Q: The target is a bacterial CinA C-terminal domain-containing protein: MKDLRASTEKYALLNANQVRKLTGSTWGISETGATGPTGNRYGDNPGHSCIAVAGPVEKTITIETKDNDRTNNMREFSVATLKLLIESIETYNEKSLMNN

The starting binder is a nanobody, numbered sequentially along its chain: QVQLQESGGGLVQAGGSLRLSCAASGRTDNIIIMGWFRQAPGTEREFVAAIMYRNGKPYYADSVKGRFTISIDKAKNTVYLQMNSLKPEDTAVYYCAALEPSGTGTYYLYWGQGTQVTVSS

This is the structural model for those sequences.
């Protein structure tokens, strides 16, 4: 059996799928990490974030801003979340064109 | 909990301009990003532009850089898309989107109903 810890790509993907199911949405999005100014209880540095998009395609990413400024990290995590969503939709568009 | 209402679409000649508006209502205090996607017939939605709610920093798709400008009026919870030098390939339904953290590590993604932009040659 596996323990699933927060601040991992696997945990973020699980949560993204959960919110997708609960809301009935095509896409689910989750972020988990350590915004700062300190790290988290798992030993991750401030500026660590795992982001997941779930939907017709699934993508995850881990980022390290290497910054302990909470406001800057919140901004960086939000921008990374937007970019991952855009990439996921673009991947789905390409996949739809390939399925004949 | 968040409702998005687009306006400003219409028919315009190539080279012309339009300004789209998207008003957010409901519980808007936690919106972190607003933006625009578009969908032409027979395609999937593609990203157009987004703006960070707090600091007003914009992001654009390469296909619209230099022609489109996104801006926000935070007092009205309204985002604008100024579209200049319009081309027939800009023809699409334009959808407003908003991203809001749920407070539990997930995000809500809201969509408006869309507004039609048609650019004739």
């Amino acid at each position: 059996m596996k323990d699933l810890r927060a601040s991992t790509e696997k945990y973020a993907l699980l949560n993204a799928n959960q919110v997708r199911k609960l809301t009935g949405s095509t896409w689910g999005i989750s972020e988990t990490g350590a915004t700062g100014p300190t790290g988290n209880r798992y030993g991750d540095n401030p500026g660590h974030s795992c982001i997941a998009v779930a939907g017709p395609v699934e993508k995850t990413i881990t980022i390290e801003t290497k910054d302990n400024d909470r406001t800057n990290n919140m901004r960086e995590f939000s921008v990374a979340t937007l970019k991952l969503l855009i990439e996921s939709i673009e991947t789905y568009n390409e996949k739809s064109l390939m399925n004949n | 909990q968040v409702q998005l209402q687009e306006s400003g679409g219409g028919l315009v000649q190539a080279g012309g301009s339009l300004r789209l508006s998207c008003a957010a209502s409901g519980r808007t205090d936690n919106i972190i990003i607003m933006g625009w996607f578009r969908q032409a017939p027979g395609t999937e939605r593609e990203f157009v532009a987004a703006i960070m709610y707090r600091n007003g920093k914009p992001y654009y798709a390469d296909s619209v850089k230099g022609r489109f400008t996104i801006s926000i009026d935070k007092a009205k919870n309204t985002v604008y898309l100024q579209m200049n030098s319009l081309k027939p390939e800009d023809t699409a339904v334009y959808y407003c989107a908003a991203l809001e953290p749920s407070g539990t590590g997930t995000y809500y993604l809201y969509w408006g109903q869309g507004t039609q932009v048609t650019v004739s040659s």

A: All structures and outcomes here are predicted rather than measured, and real binding may differ.

Q: Summarise the binding consequence of giving the binder arginine in place of Ile33, proline in place of Tyr59, leucine in place of Gly105 and glutamine in place of Leu109.

A: Greatly reduced predicted binding, with no reliable pose. Ile33 originally touches target Ser78 and Leu82, and Leu109 touches target Ile29 and Leu85. Polar replacements probably suit this greasy surface poorly, though no mutation is isolated. The start remains the working design, on which variants build until one improves on it.

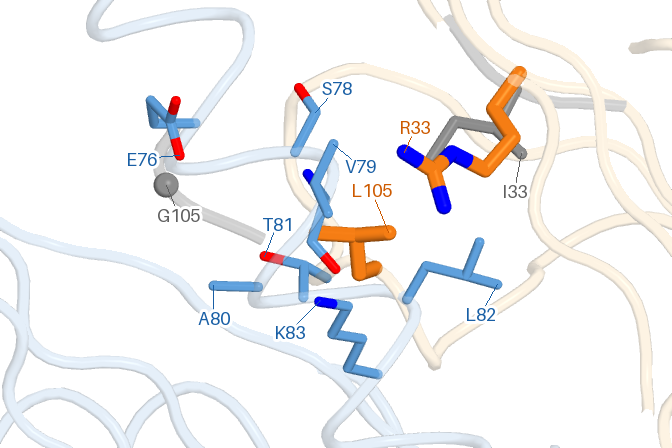
Leucine in place of Gly105 and arginine in place of Ile33, overlaid on the earlier pose with target Ser78 and Leu82 (old side chains gray, new orange, target blue). Only one of the repeated predictions is pictured each time, with dashes for its possible hydrogen bonds; the discussion ignores those that don't recur across predictions.

Q: Is binding gained or reduced with asparagine in place of Tyr59, serine in place of both Leu99 and Gly105, and alanine in place of Leu109?

A: Sharply reduced, the prediction says, and the pose is uncertain. Shrinking Tyr59 and Leu109 plausibly uncovers target Val79, Ile29 and Leu85.

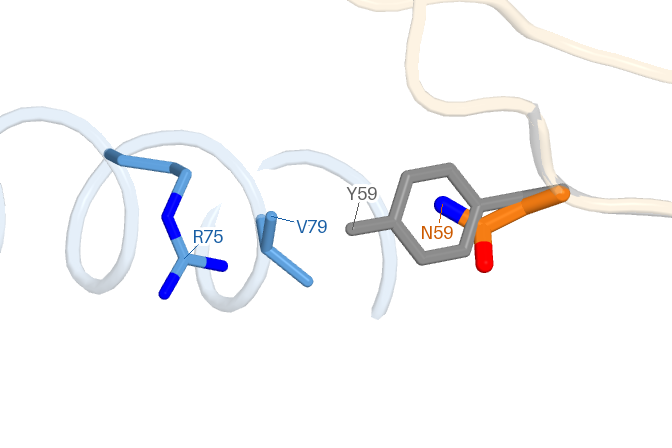
Asparagine in place of Tyr59, overlaid on the earlier pose with target Val79.

Q: Assume phenylalanine in place of Ile33, isoleucine in place of both Met52 and Arg54, and arginine in place of Thr106. Is binding predicted to drop?

A: No, it's predicted to rise greatly, and this becomes the working design. Phe33 keeps target Leu82 and trades Ser78 for Leu85. Ile52 leaves target Arg75 and covers Ser78, Val79 and Leu82, while Ile54 lies against Arg75. Arg106 adds a hydrogen bond to target Asn15. Better hydrophobic coverage of the helix may explain the gain, but the four share the credit.

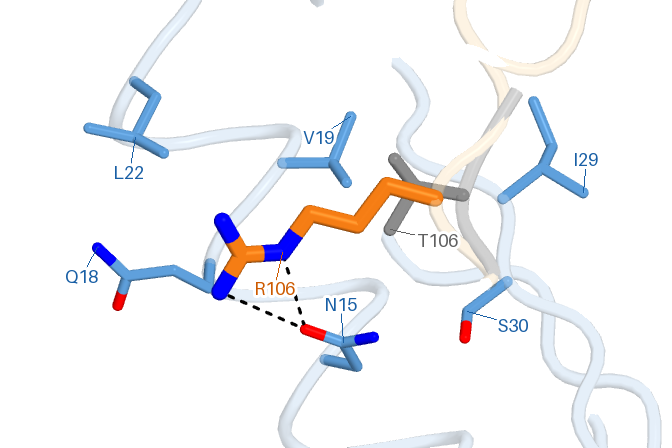
Arginine in place of Thr106, with target Asn15 and Val19.

Q: Claim: isoleucine in place of both Phe33 and Asn55, lysine in place of Arg106 and phenylalanine in place of Tyr107 make a better binder. Agree or disagree?

A: Disagree; it's modelled to bind far worse, without a dependable pose. Losing Phe33's reach to target Leu85 or Arg106's bond to target Asn15 could contribute.

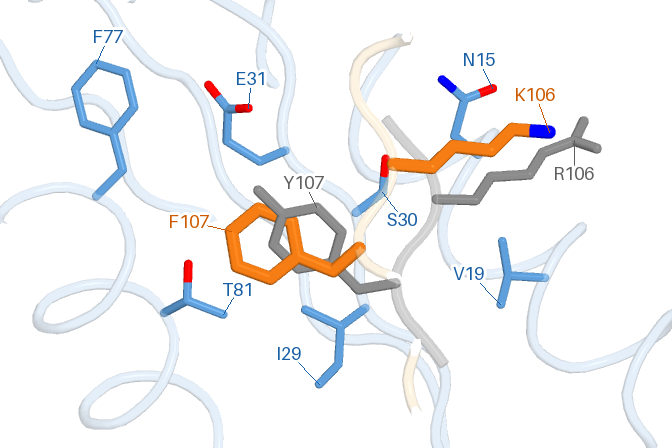
Phenylalanine in place of Tyr107 and lysine in place of Arg106, with target Asn15 and Glu31.

Q: Summarise the effect of tyrosine in place of Phe33, glycine in place of Ala50, arginine in place of Asn55 and serine in place of Arg106.

A: Much weaker predicted binding, and no trustworthy pose. Asn55 sits against target Arg75, so arginine there may be repelled. Tyrosine also brings a hydroxyl toward the target's leucines.

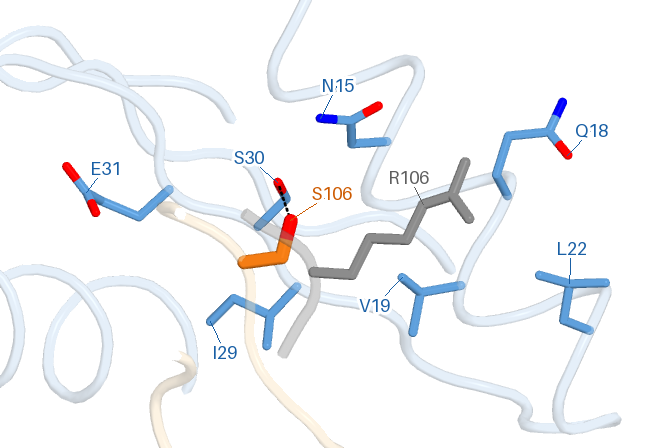
Serine in place of Arg106, with target Asn15 and Val19.

Q: Is binding gained or reduced with valine in place of Ala50, serine in place of Ile54, glutamate in place of Gly105 and arginine in place of Tyr107?

A: Heavily reduced in the prediction. Glu105 and Arg107 form salt bridges with target Arg41 and Glu31, respectively, but the pose shifts. The original backbone bonds from the binder's CDR3 loop to target Ile29, Ser30 and Glu31 are lost or rearranged, and Ser54 only grazes target Arg75. New charge pairs apparently don't compensate.

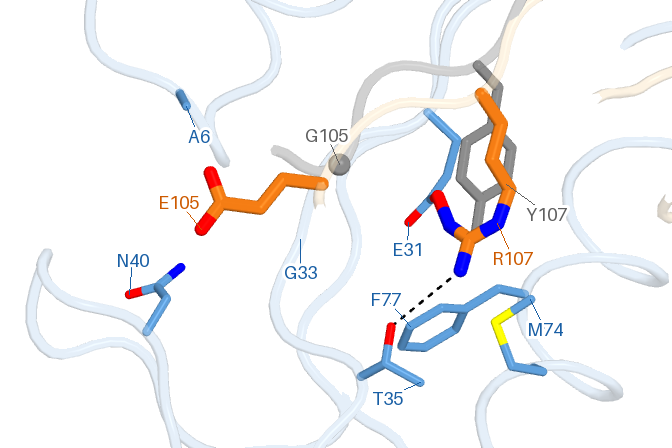
Arginine in place of Tyr107 and glutamate in place of Gly105, with target Glu31 and Thr35 and the old binder overlaid on the new pose.

Q: Assume glutamine in place of Ile32. Is binding predicted to drop?

A: Yes, it's predicted to drop. Gln32 keeps isoleucine's contact with target Ser78 and adds a hydrogen bond, but binder Tyr107 trades target Thr81 for Ser30. The bond may not repay the cost of stripping water from an amide.

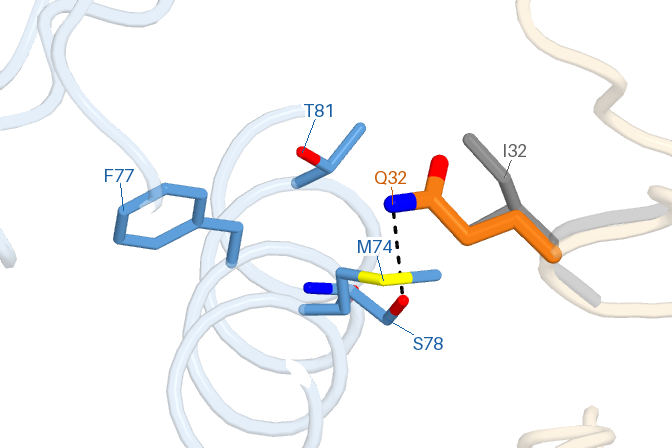
Glutamine in place of Ile32, with target Ser78 and Thr81.

Q: Claim: valine in place of Tyr107 beats the working design. Agree or disagree?

A: Disagree; its computed binding is worse. Valine keeps the backbone bond to target Ile29 and touches Ser30, but misses Glu31 and Thr81. Binder Phe33 also loses target Leu85.

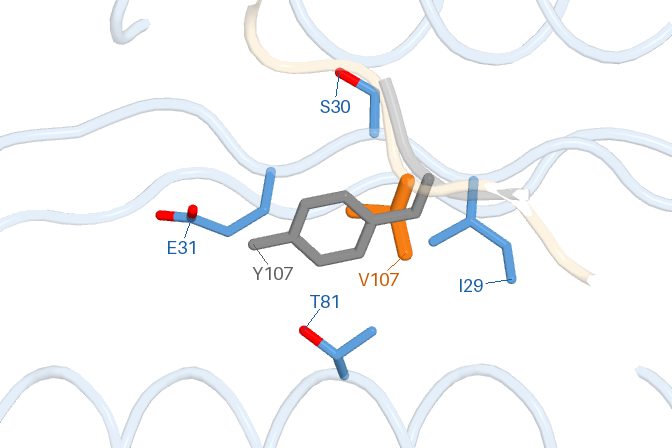
Valine in place of Tyr107, with target Ile29, Glu31 and Thr81.

Q: Summarise the consequence of alanine in place of Gly105.

A: Enhanced predicted binding, so Ala105 joins the working design. The backbone bonds to target Ser30 and Glu31 survive, and the added methyl meets target Asn15. It probably fills a small gap and may stiffen the loop.

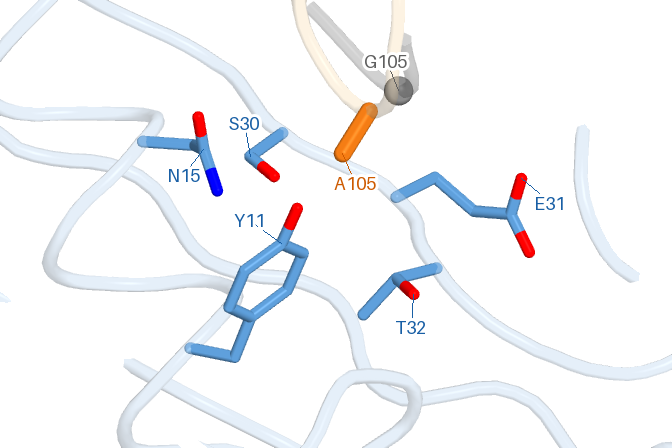
Alanine in place of Gly105, with target Asn15, Ser30 and Glu31.

Q: Is binding gained or reduced with tryptophan in place of Phe33, proline in place of Asn55, and phenylalanine in place of both Leu99 and Tyr108?

A: Reduced, according to the prediction. Trp33 adds a hydrogen bond to target Thr81, Phe99 also reaches Thr81, and Phe108 picks up target Val19. However, Ile54 loses target Met74 and Arg75, and Ala105 loses target Asn15. Added bulk or the proline may displace neighbouring contacts.

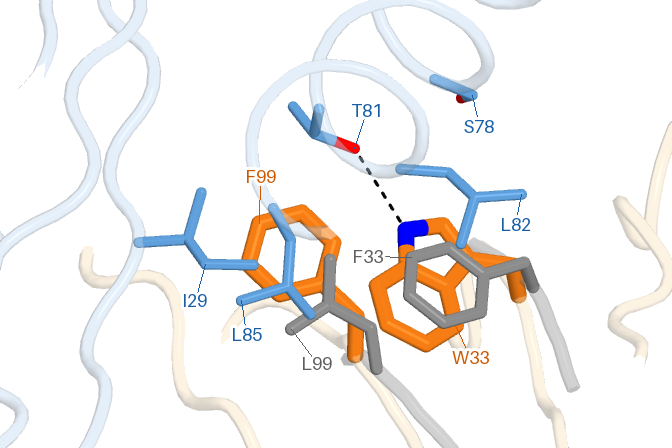
Tryptophan in place of Phe33 and phenylalanine in place of Leu99, with target Thr81 and Leu82.

Q: Assume aspartate in place of Asn55, arginine in place of Ala105, phenylalanine in place of Arg106 and alanine in place of Tyr108. Is binding predicted to drop?

A: Yes, a drop is predicted. Arg105 loses the backbone bonds to target Ser30 and Glu31, suggesting a poor fit. Phe106 loses the hydrogen bond to target Asn15, and Ala108 only brushes target Thr23, where tyrosine rested.

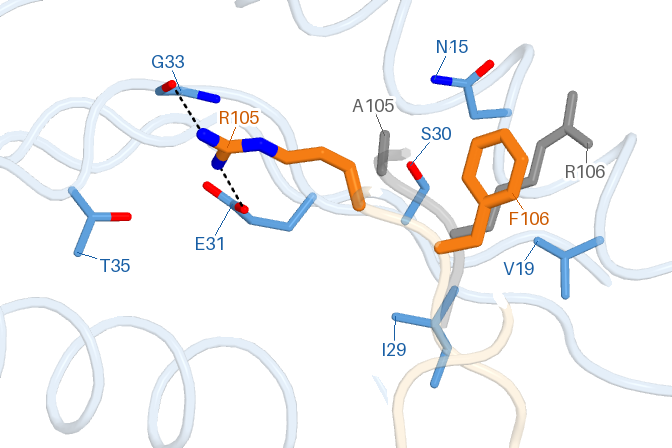
Phenylalanine in place of Arg106 and arginine in place of Ala105, with target Asn15, Ser30 and Glu31.

Q: Claim: asparagine in place of Phe33, phenylalanine in place of Tyr59, serine in place of Arg106 and tyrosine in place of Leu109 improve binding. Agree or disagree?

A: Disagree; predicted binding is far worse and the pose unresolved. Small, polar asparagine seems a poor partner for target Leu82 and Leu85, though the other mutations may matter too.

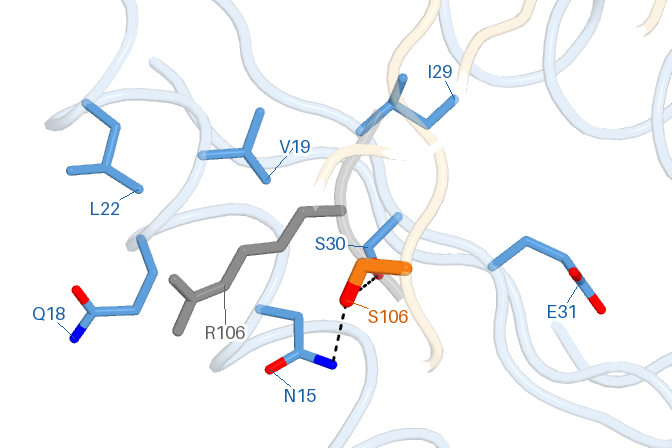
Serine in place of Arg106, with target Asn15, Gln18 and Val19.

Q: Summarise the effect of tyrosine in place of Phe33, aspartate in place of Ile54, histidine in place of Tyr59 and leucine in place of Tyr108.

A: Greatly reduced modelled binding. Asp54 forms a salt bridge with target Arg75 but gives up Met74. Tyr33 loses target Leu85, His59 loses target Val79 and Lys83, and Leu108 makes no lasting contact. The lost packing seems to outweigh the bridge.

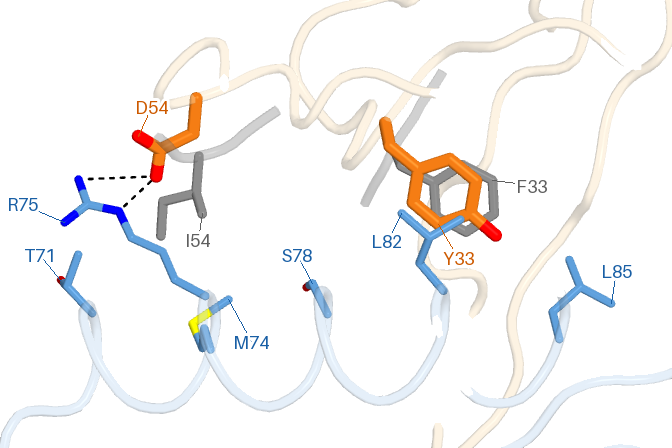
Tyrosine in place of Phe33 and aspartate in place of Ile54, with target Arg75 and Leu85.

Q: Is binding gained or reduced with leucine in place of both Ile32 and Tyr107, glutamine in place of Ile52 and lysine in place of Ala105?

A: Steeply reduced in the prediction, with no convincing pose. Glutamine may suit target Val79 and Leu82 poorly, and lysine may crowd the target strand that Ala105 bonds to.

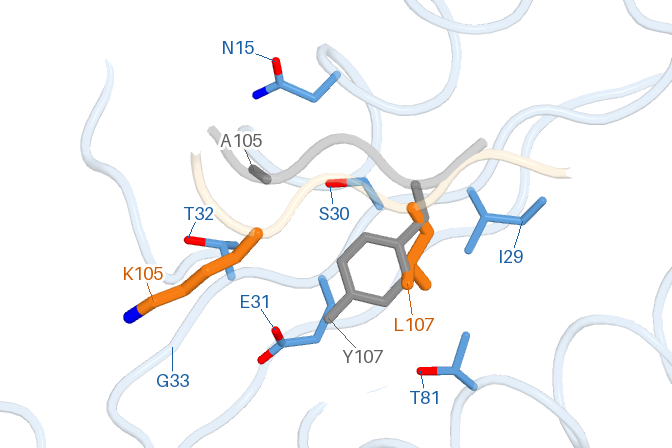
Leucine in place of Tyr107 and lysine in place of Ala105, overlaid on the earlier pose with target Ser30 and Glu31.

Q: Assume leucine in place of Phe33. Is binding predicted to drop?

A: Yes, it's predicted to drop sharply, and the pose becomes unreliable. Since leucine is also hydrophobic, the ring's size and shape probably matter against target Leu82 and Leu85.

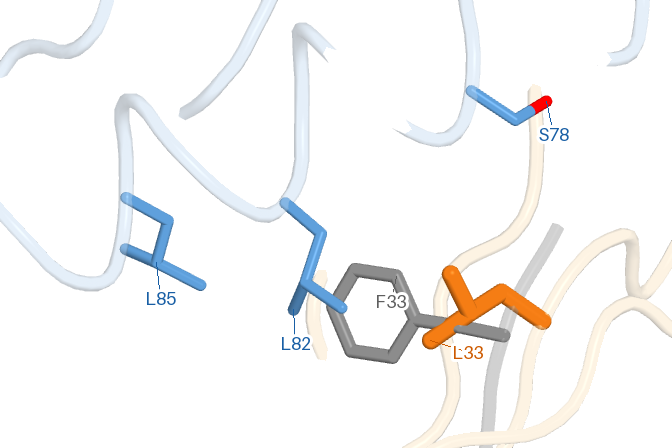
Leucine in place of Phe33, with target Leu82 and Leu85.

Q: Claim: glutamine in place of Tyr107 makes a better binder. Agree or disagree?

A: Disagree; it's predicted to be about equal, so tyrosine stays. Glutamine keeps the backbone bond and packing with target Ile29 while losing Glu31 and Thr81. The ring thus seems dispensable, and the contacts don't clearly explain why valine fares worse.

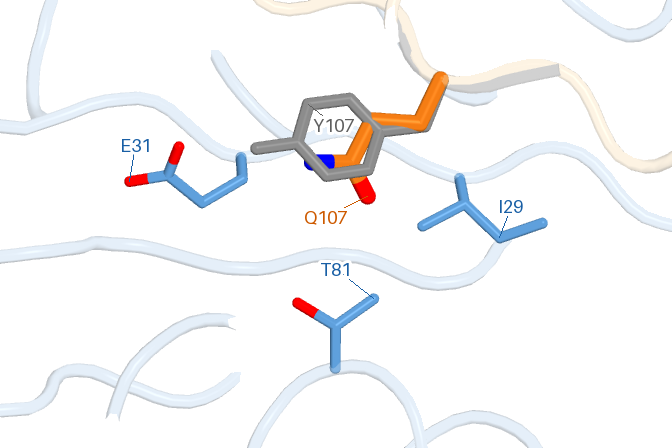
Glutamine in place of Tyr107, with target Ile29, Glu31 and Thr81.

Q: Summarise the consequence of valine in place of Ile32, isoleucine in place of Phe33, aspartate in place of Asn55 and phenylalanine in place of Arg106.

A: Much weaker expected binding, although Asp55 forms a salt bridge with target Arg75. Val32 scarcely reaches target Ser78, Ile33 misses target Leu85, and Ile52 loses target Ser78 and Leu82. Thinner packing along the helix is the likely cost.

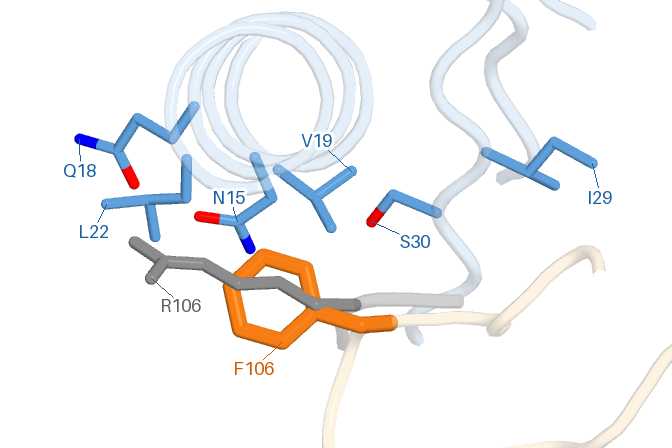
Phenylalanine in place of Arg106, with target Asn15 and Val19.

Q: Is binding gained or reduced with valine in place of Ala50?

A: Greatly reduced, by the prediction. Both residues touch target Leu82, so the contacts don't explain it; the branched side chain may simply lack room.

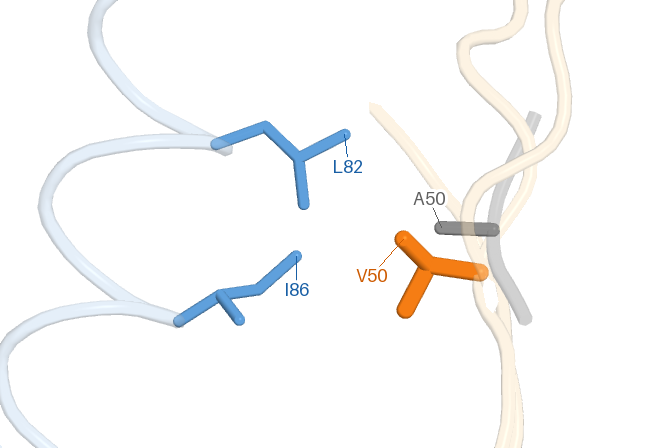
Valine in place of Ala50, with target Leu82 and Ile86.

Q: Assume aspartate in place of Asn55, valine in place of Leu99, arginine in place of Pro101 and phenylalanine in place of Arg106. Is binding predicted to drop?

A: No, it's predicted to rise, and all four are kept. Asp55 forms a salt bridge with target Arg75. Phe106 gives up a hydrogen bond but extends the packing on target Asn15, Gln18 and Val19 to Leu22. Val99 retains target Ile29, and binder Ile32 and Phe33 gain target Thr81. Arg101 sits near target Arg70, a potentially repulsive pairing. Asp55 and Phe106 also appear together in weaker variants, so their value likely depends on the surrounding residues.

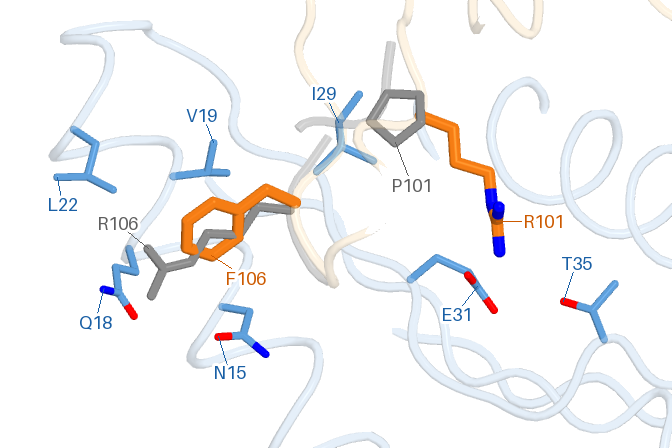
Phenylalanine in place of Arg106 and arginine in place of Pro101, with target Val19 and Leu22.

Q: Which design is best overall?

A: That last variant, which has a confidently modelled interface and is predicted to bind far better than the start: QVQLQESGGGLVQAGGSLRLSCAASGRTDNIIFMGWFRQAPGTEREFVAAIIYIDGKPYYADSVKGRFTISIDKAKNTVYLQMNSLKPEDTAVYYCAAVERSGTAFYYLYWGQGTQVTVSS

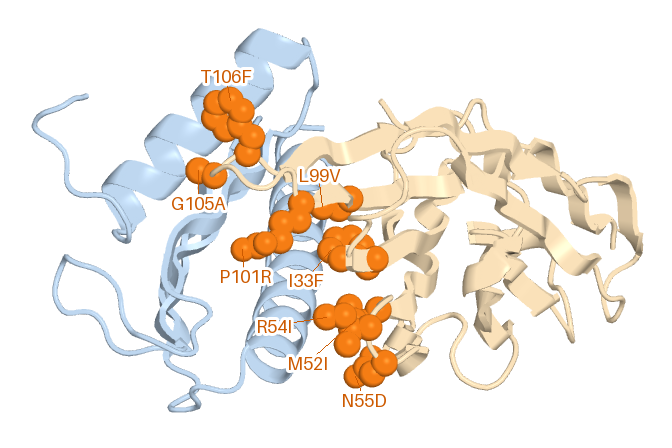
The final complex, with the target pale blue, the binder pale orange and side chains differing from the start as orange spheres.

Q: What does this target want from a binder?

A: The predictions favor close hydrophobic packing along the target helix around Leu82. On the binder, that means phenylalanine at 33, a small alanine at 50, and isoleucines at 32, 52 and 54, supported by Tyr59 and framework residues Phe37 and Phe47.

They also favor CDR3 backbone bonds to target Ile29, Ser30 and Glu31, with alanine at binder position 105 and tyrosine or glutamine at 107. Binder Asp55 facing target Arg75 and binder Phe106 against target Val19 and Leu22 look suitable, though neither is tested alone.

They disfavor leucine at binder position 33, valine at 50 or 107, glutamine at 32, probably long side chains at 105, and new polar contacts that come at the expense of packing.